Client: My target is a KTSC domain protein from Leptospira: MLIKTEFSAVDRTLERHFVTSPLIKAIGYDTETRTLEIEFHTDEILTYREISFDVYVTFMAAPSKAEFWQLYIK

My starting nanobody is: QVKLQESGGGLVQPGGSLRLSCASSVPLSRFLVMGWYRQAPGKQRELVAGIASDGTTYYADSVKGRFTISRDDAKNTVFLQMNSLTTEDTAVYYCNAIELARGELYRYWGQGTQVTVSS

Predicted complex (target, then binder):
């Protein structure tokens, strides 16, 4: 399932994917800007820059998104 | 001890195809994700394709539609089918596997196989 977020000032569309997690609602990644977005069930969105594609891929494969975020992203 | 061995590299003309193989000394079910990275001279190593344990695949934008990653669990082998090759695909290609065990990530690398795309 895809959630699209558009940032009007920069003409950018970032797609987020729903994940199964008690904390994290959706995760998105922009390969051009190397930017990771994490949407929480509280509707807060955190943005992380300088995230490599391989970190994003590993994040999406992790069995616990919340634990991976805490140990390797945050 | 995990060992990854790549094969299938070589010299190919632009527009051609190659199929890379990565044999694992252990079952692929141990790995969270396996992938192919490449490194061209003077450039950083980059992930070009990945495959997770549930079969989900990921591709760098530069190779989408041209490269296909797949796995054969019975043979403990991951493949990269590379089509419509260009000189920009020239690099050493590395097999990589990531294992999550007891809350720790472990990374394993092959020795690499050279792919050269040249007229």
């Amino acid at each position: 399932m895809l959630i699209k977020t558009e940032f009007s000032a920069v003409d950018r569309t970032l797609e987020r994917h729903f994940v199964t997690s008690p904390l994290i609602k959706a995760i998105g990644y922009d390969t051009e800007t190397r930017t990771l977005e994490i949407e929480f069930h509280t509707d807060e969105i955190l943005t992380y820059r300088e995230i490599s594609f391989d970190v994003y891929v590993t994040f999406m494969a992790a069995p616990s998104k919340a634990e991976f975020w805490q140990l390797y992203i945050k | 001890q995990v060992k990854l061995q790549e094969s299938g590299g070589g010299l190919v003309q632009p527009g051609g195809s190659l199929r890379l193989s990565c044999a694992s000394s252990v079952p692929l079910s141990r790995f969270l994700v396996m992938g192919w990275y490449r490194q061209a001279p003077g450039k950083q190593r980059e992930l070009v394709a990945g495959i997770a344990s549930d079969g989900t695949t990921y591709y760098a934008d530069s190779v989408k539609g041209r490269f296909t990653i797949s796995r054969d669990d019975a043979k403990n082998t991951v493949f990269l089918q590379m089509n419509s090759l260009t000189t920009e695909d020239t690099a050493v290609y590395y097999c990589n596997a990531i294992e999550l065990a007891r809350g720790e990530l472990y990374r394993y690398w092959g020795q690499g196989t050279q792919v050269t795309v040249s007229s």

Where does it sit?

Consultant: On a mostly helical surface, including target F53, D54, V57, T58, M60, A61, F68 and Y72, with loop residues T31, A62 and P63. The binder uses its framework and all three CDR loops. Numbering is sequential along each chain, with no antibody scheme. Every structure and outcome here is computed, without experimental confirmation.

Client: Call the best design so far the template. Is complex formation favoured by swapping V to L at position 33 and G to S at position 103?

Consultant: Favoured, in the prediction, and this becomes the template. In CDR1, V33 only grazes the target, whereas the longer L33 rests against target V57 and A61. In CDR3, S103 keeps the backbone hydrogen bond to target Y72 and adds a bond to E67. Either swap could supply the gain.

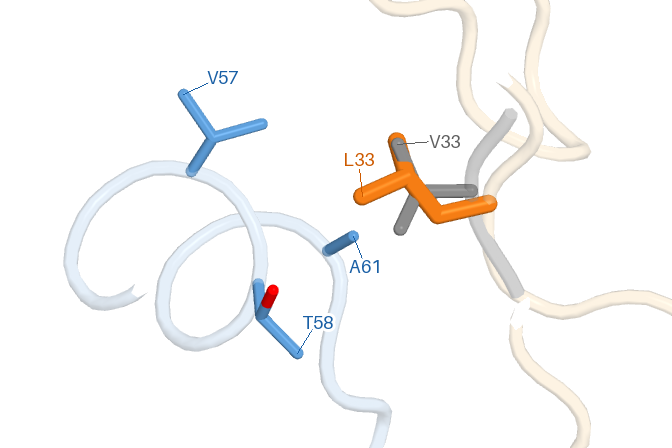
V to L at position 33 near target V57, T58 and A61, with the old side chain gray, the new orange and target residues blue. Throughout, dashed lines are the polar contacts of just the one model drawn; the discussion ignores those that don't recur across predictions.

Client: I'm considering ordering Y to D at position 58 with L to I at position 105. Better or worse than the template?

Consultant: Predicted binding is far worse, with no reliable pose. The template's Y58, in CDR2, covers target V57 and M60, while its L105, in CDR3, meets target Y72. A short, charged aspartate probably suits that greasy patch poorly, but this trial cannot separate the swaps.

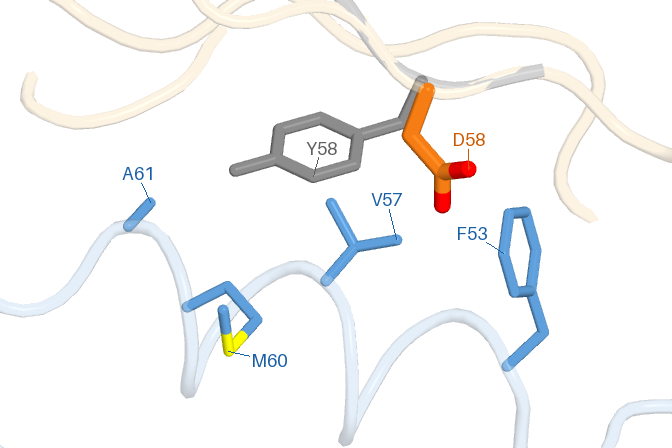
Y to D at position 58, overlaid on the earlier pose, near target F53, V57, M60 and A61.

Client: Does L to F at position 100 improve complementarity?

Consultant: No, predicted binding is about the same, so the template stays. This CDR3 ring keeps leucine's contact with target P63 and reaches E67. Binder L32 also gains P63, but binder S103 loses its backbone bond to target Y72, so the changes may cancel.

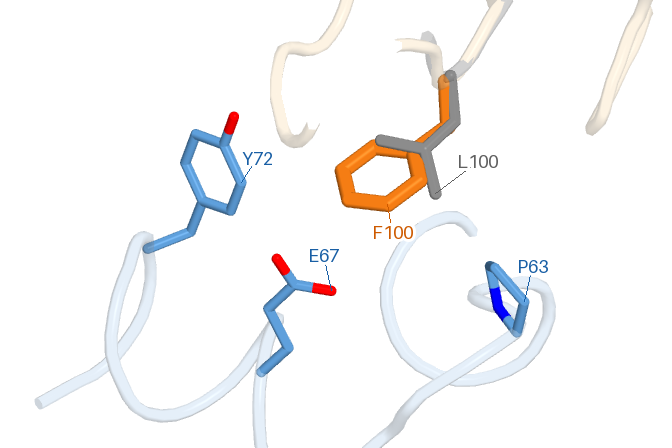
L to F at position 100, with target P63, E67 and Y72.

Client: If I introduce L to K at position 100 and L to F at position 105, does binding go down?

Consultant: Yes, it is predicted to drop sharply. The pose shifts: K100 leaves target P63 to hydrogen bond with the A61 backbone, and F105 leaves target Y72 for T58, A61 and A62. Binder S103 loses its bonds to target E67 and Y72, and binder L32 loses A62. The new contacts apparently cannot replace the old arrangement.

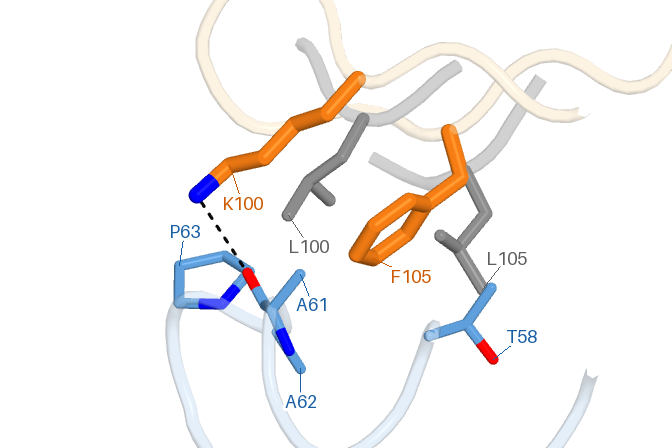
L to K at position 100 and L to F at position 105, with the old binder overlaid on the new pose, near target T58, A61, A62 and P63.

Client: Label L to N at position 33 with S to K at position 103: beneficial, detrimental or neutral?

Consultant: Strongly detrimental, as modelled, and no convincing pose emerges. Asparagine brings a polar amide where leucine meets nonpolar target V57 and A61. Lysine replaces the small hydroxyl-bearing side chain beside target E67. Either could be responsible.

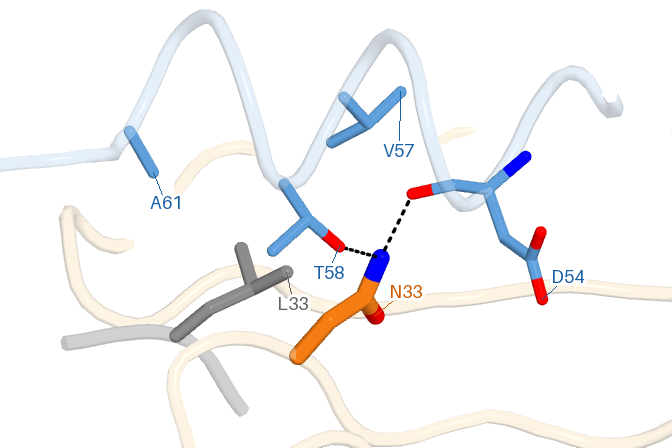
L to N at position 33, with target D54, V57, T58 and A61.

Client: How is binding affected by L to T at position 105?

Consultant: Negatively, in the prediction. Leucine leans on target Y72, which the shorter, more polar threonine hardly reaches. Binder L33 also loses target A61, and binder S103 its bond to E67. I infer that leucine's reach helps seat the wider interface.

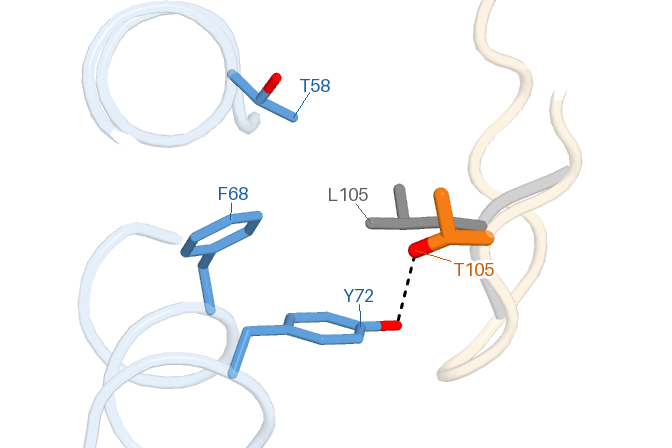
L to T at position 105, with target T58, F68 and Y72.

Client: Is complex formation favoured by Y to H at position 58 with I to F at position 98?

Consultant: Heavily disfavoured, by prediction, leaving no trustworthy pose. Histidine offers target V57 and M60 a smaller, more polar ring. Phenylalanine may crowd the spot where I98, in CDR3, meets target T58. Their shares of the loss are unknown.

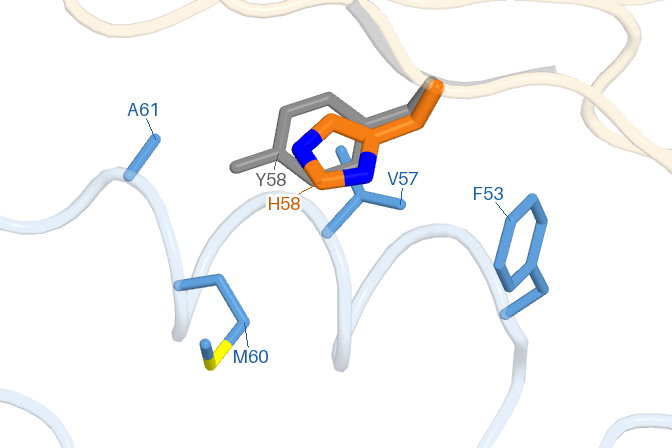
Y to H at position 58, with target F53, V57, M60 and A61.

Client: Would a variant with L to F at position 33 bind better or worse?

Consultant: Far worse, computationally, with no dependable pose. Since this swap comes alone, hydrophobicity is evidently not enough here. The space against target V57 and A61 probably fits leucine but not a rigid ring.

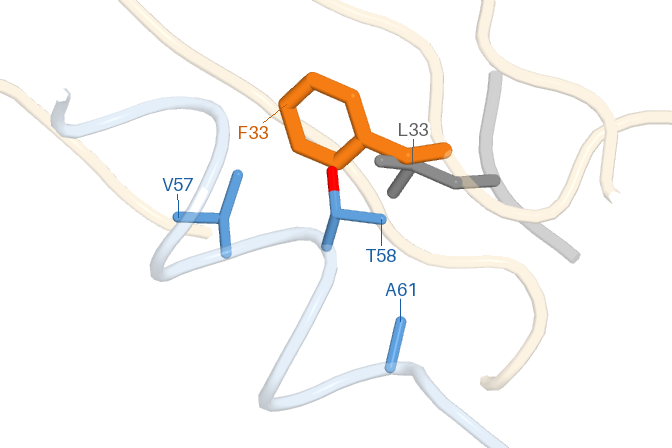
L to F at position 33, with target V57, T58 and A61.

Client: Does A to Q at position 52 with S to Y at position 103 improve complementarity?

Consultant: No, predicted binding worsens. Q52, in CDR2, presses on target A61, which alanine only brushes. Y103 reaches target L71 and keeps the backbone bond to Y72, but lacks serine's bond to E67. That loss may matter, as may putting an amide against a nonpolar residue.

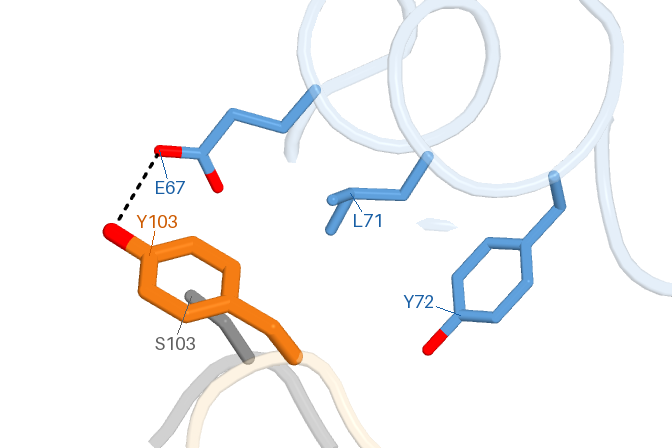
S to Y at position 103, with target E67, L71 and Y72.

Client: If I introduce R to S at position 30 and L to N at position 32, does binding go down?

Consultant: No, it is predicted to rise, and this becomes the template. Neither residue at CDR1 position 30 holds a lasting target contact. L32 lies against target A61 and A62, while N32 only skims A61 and P63. Binder L100 gains target A62 and F68, though binder S103 loses its backbone bond to Y72. Perhaps CDR1 makes room for CDR3, but neither swap can be credited alone.

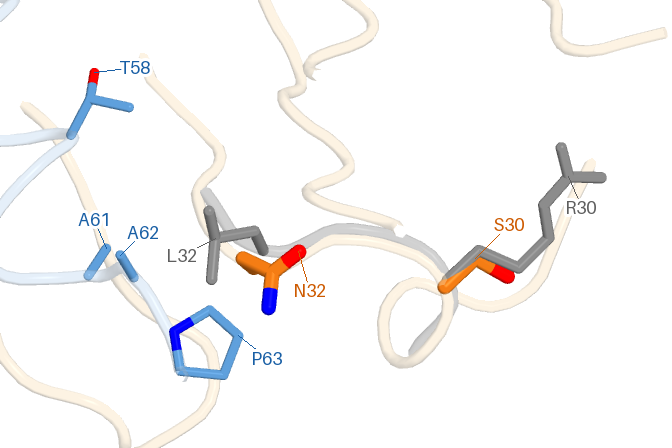
R to S at position 30 and L to N at position 32, with target T58, A61, A62 and P63.

Client: Which label fits Y to I at position 58?

Consultant: Severely detrimental, in the prediction, with no credible pose. Isoleucine is hydrophobic, but its branched shape probably cannot replace a broad ring over target V57 and M60.

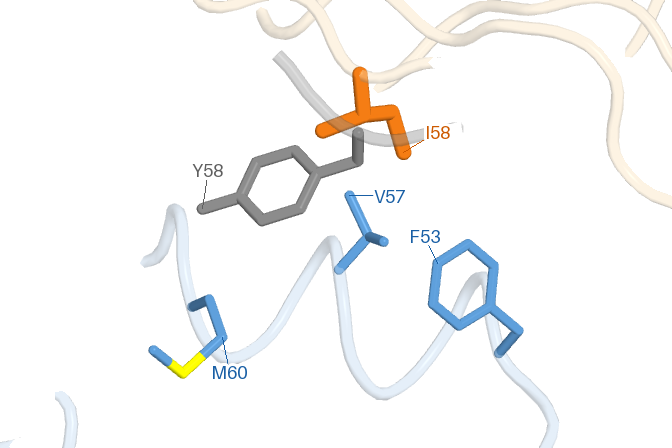
Y to I at position 58, with target F53, V57 and M60.

Client: How is binding affected by L to T at position 33 with L to I at position 100?

Consultant: Very negatively, as computed, and the pose is uncertain. In the template, L33 contacts target V57, T58 and A61, and L100 contacts target A62, P63 and F68. Both replacements branch close to the backbone, which could spoil either fit.

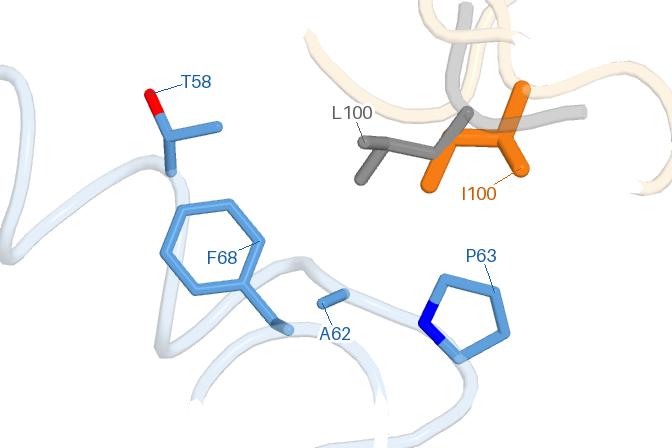
L to I at position 100, overlaid on the earlier pose, with target T58, A62, P63 and F68.

Client: On this template, is complex formation favoured by L to F at position 100?

Consultant: Favoured, by prediction, so it becomes the template. The ring keeps target A62, P63 and F68 and adds T58. Binder D61 settles against target T31, while binder L33 loses T58 and binder L105 loses a backbone bond to Y72. This swap is neutral before the changes at positions 30 and 32, so they seem to let the ring fit.

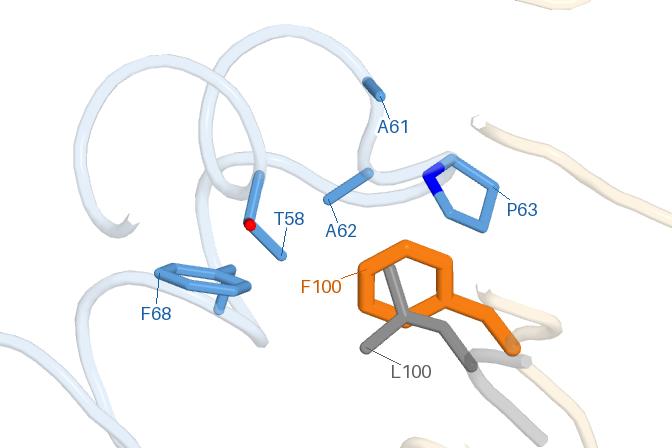
L to F at position 100, with target T58, A61, A62, P63 and F68.

Client: Would Y to R at position 58 with I to L at position 98 bind better or worse?

Consultant: Predicted binding is much worse, without a reliable pose. Arginine brings charge to nonpolar target V57 and M60, and leucine alters the shape facing target T58. I suspect the lost ring, but the swap at position 98 may contribute.

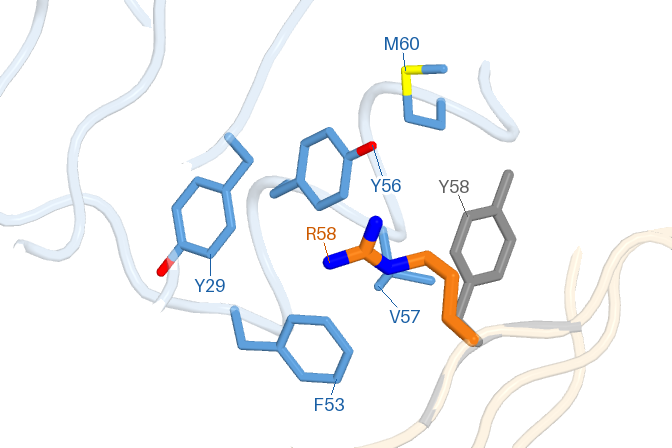
Y to R at position 58, overlaid on the earlier pose, with target Y29, F53, Y56, V57 and M60.

Client: With F100 in the template, does Y to I at position 58 improve complementarity?

Consultant: No, predicted binding again falls steeply. This time there is a pose: I58 touches target F53 and V57 but misses M60. Binder R107 gains a salt bridge to target D54 and a hydrogen bond to T58, which apparently cannot make up for the ring.

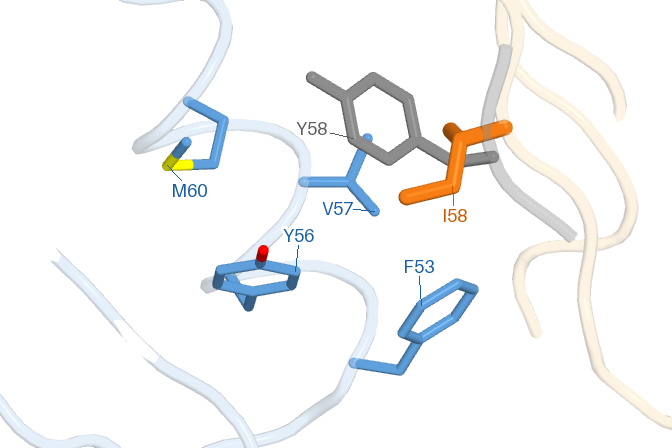
Y to I at position 58, with target F53, Y56, V57 and M60.

Client: If I introduce Y to F at position 58 and F to Y at position 100, does binding go down?

Consultant: Yes, it is expected to drop. F58 still covers target V57 and M60. Y100 keeps target A62, P63 and F68, but trades packing against T58 for a hydrogen bond to its backbone. Binder R107 also bonds to target T58. Burying a hydroxyl may cost more than these bonds return.

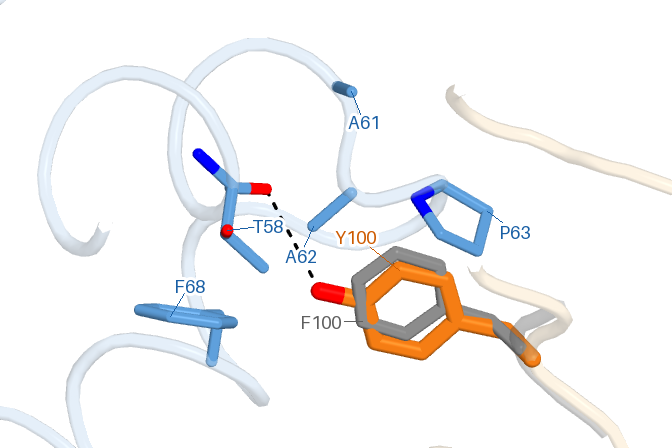
F to Y at position 100, with target T58, A61, A62, P63 and F68.

Client: And the label for Y to F at position 58 alone?

Consultant: Neutral, in the prediction, so the template stays. Phenylalanine keeps target V57 and M60 and also touches Y56. The ring appears to matter and its hydroxyl does not, which points to Y100 as the cause of the previous trial's loss.

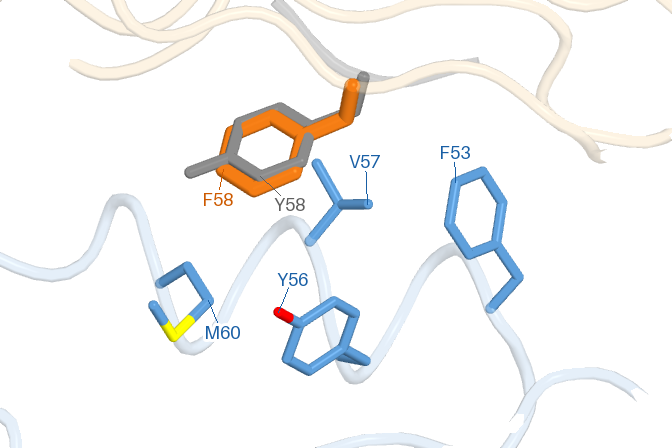
Y to F at position 58, with target F53, Y56, V57 and M60.

Client: Which design comes out best?

Consultant: The template carrying S30, N32, L33, F100 and S103, predicted to bind far better than the start, in a confident pose: QVKLQESGGGLVQPGGSLRLSCASSVPLSSFNLMGWYRQAPGKQRELVAGIASDGTTYYADSVKGRFTISRDDAKNTVFLQMNSLTTEDTAVYYCNAIEFARSELYRYWGQGTQVTVSS

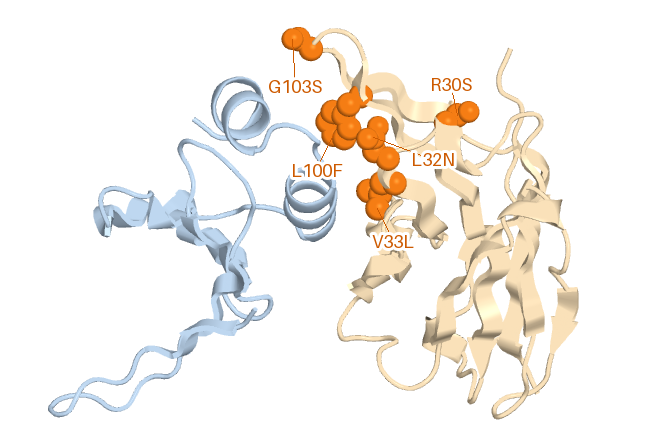
The whole final complex, with the target pale blue, the binder pale orange and side chains that differ from the start as orange spheres.

Client: So what does this target want from a binder?

Consultant: The predictions favor closely fitted, mostly nonpolar side chains. Binder position 58 wants tyrosine or phenylalanine over target V57 and M60. Position 100 favors phenylalanine against target T58, A62, P63 and F68, given S30 and N32. Leucine suits position 33, against target V57 and A61, and position 105, against target Y72. The best design also keeps I98 on target T58 and S103 bonded to target E67, though neither is varied alone. Framework Y37, L47, A60 and D61, never swapped, cover the patch of target F53, D54, V57 and T31.

The predictions argue against losing the ring at binder position 58, adding one at 33, shortening 105 to threonine or putting a hydroxyl on the ring at 100. Every variant adding a charged side chain also fares badly, although always alongside another swap. Here, extra hydrogen bonds do not appear to compensate for poorer packing.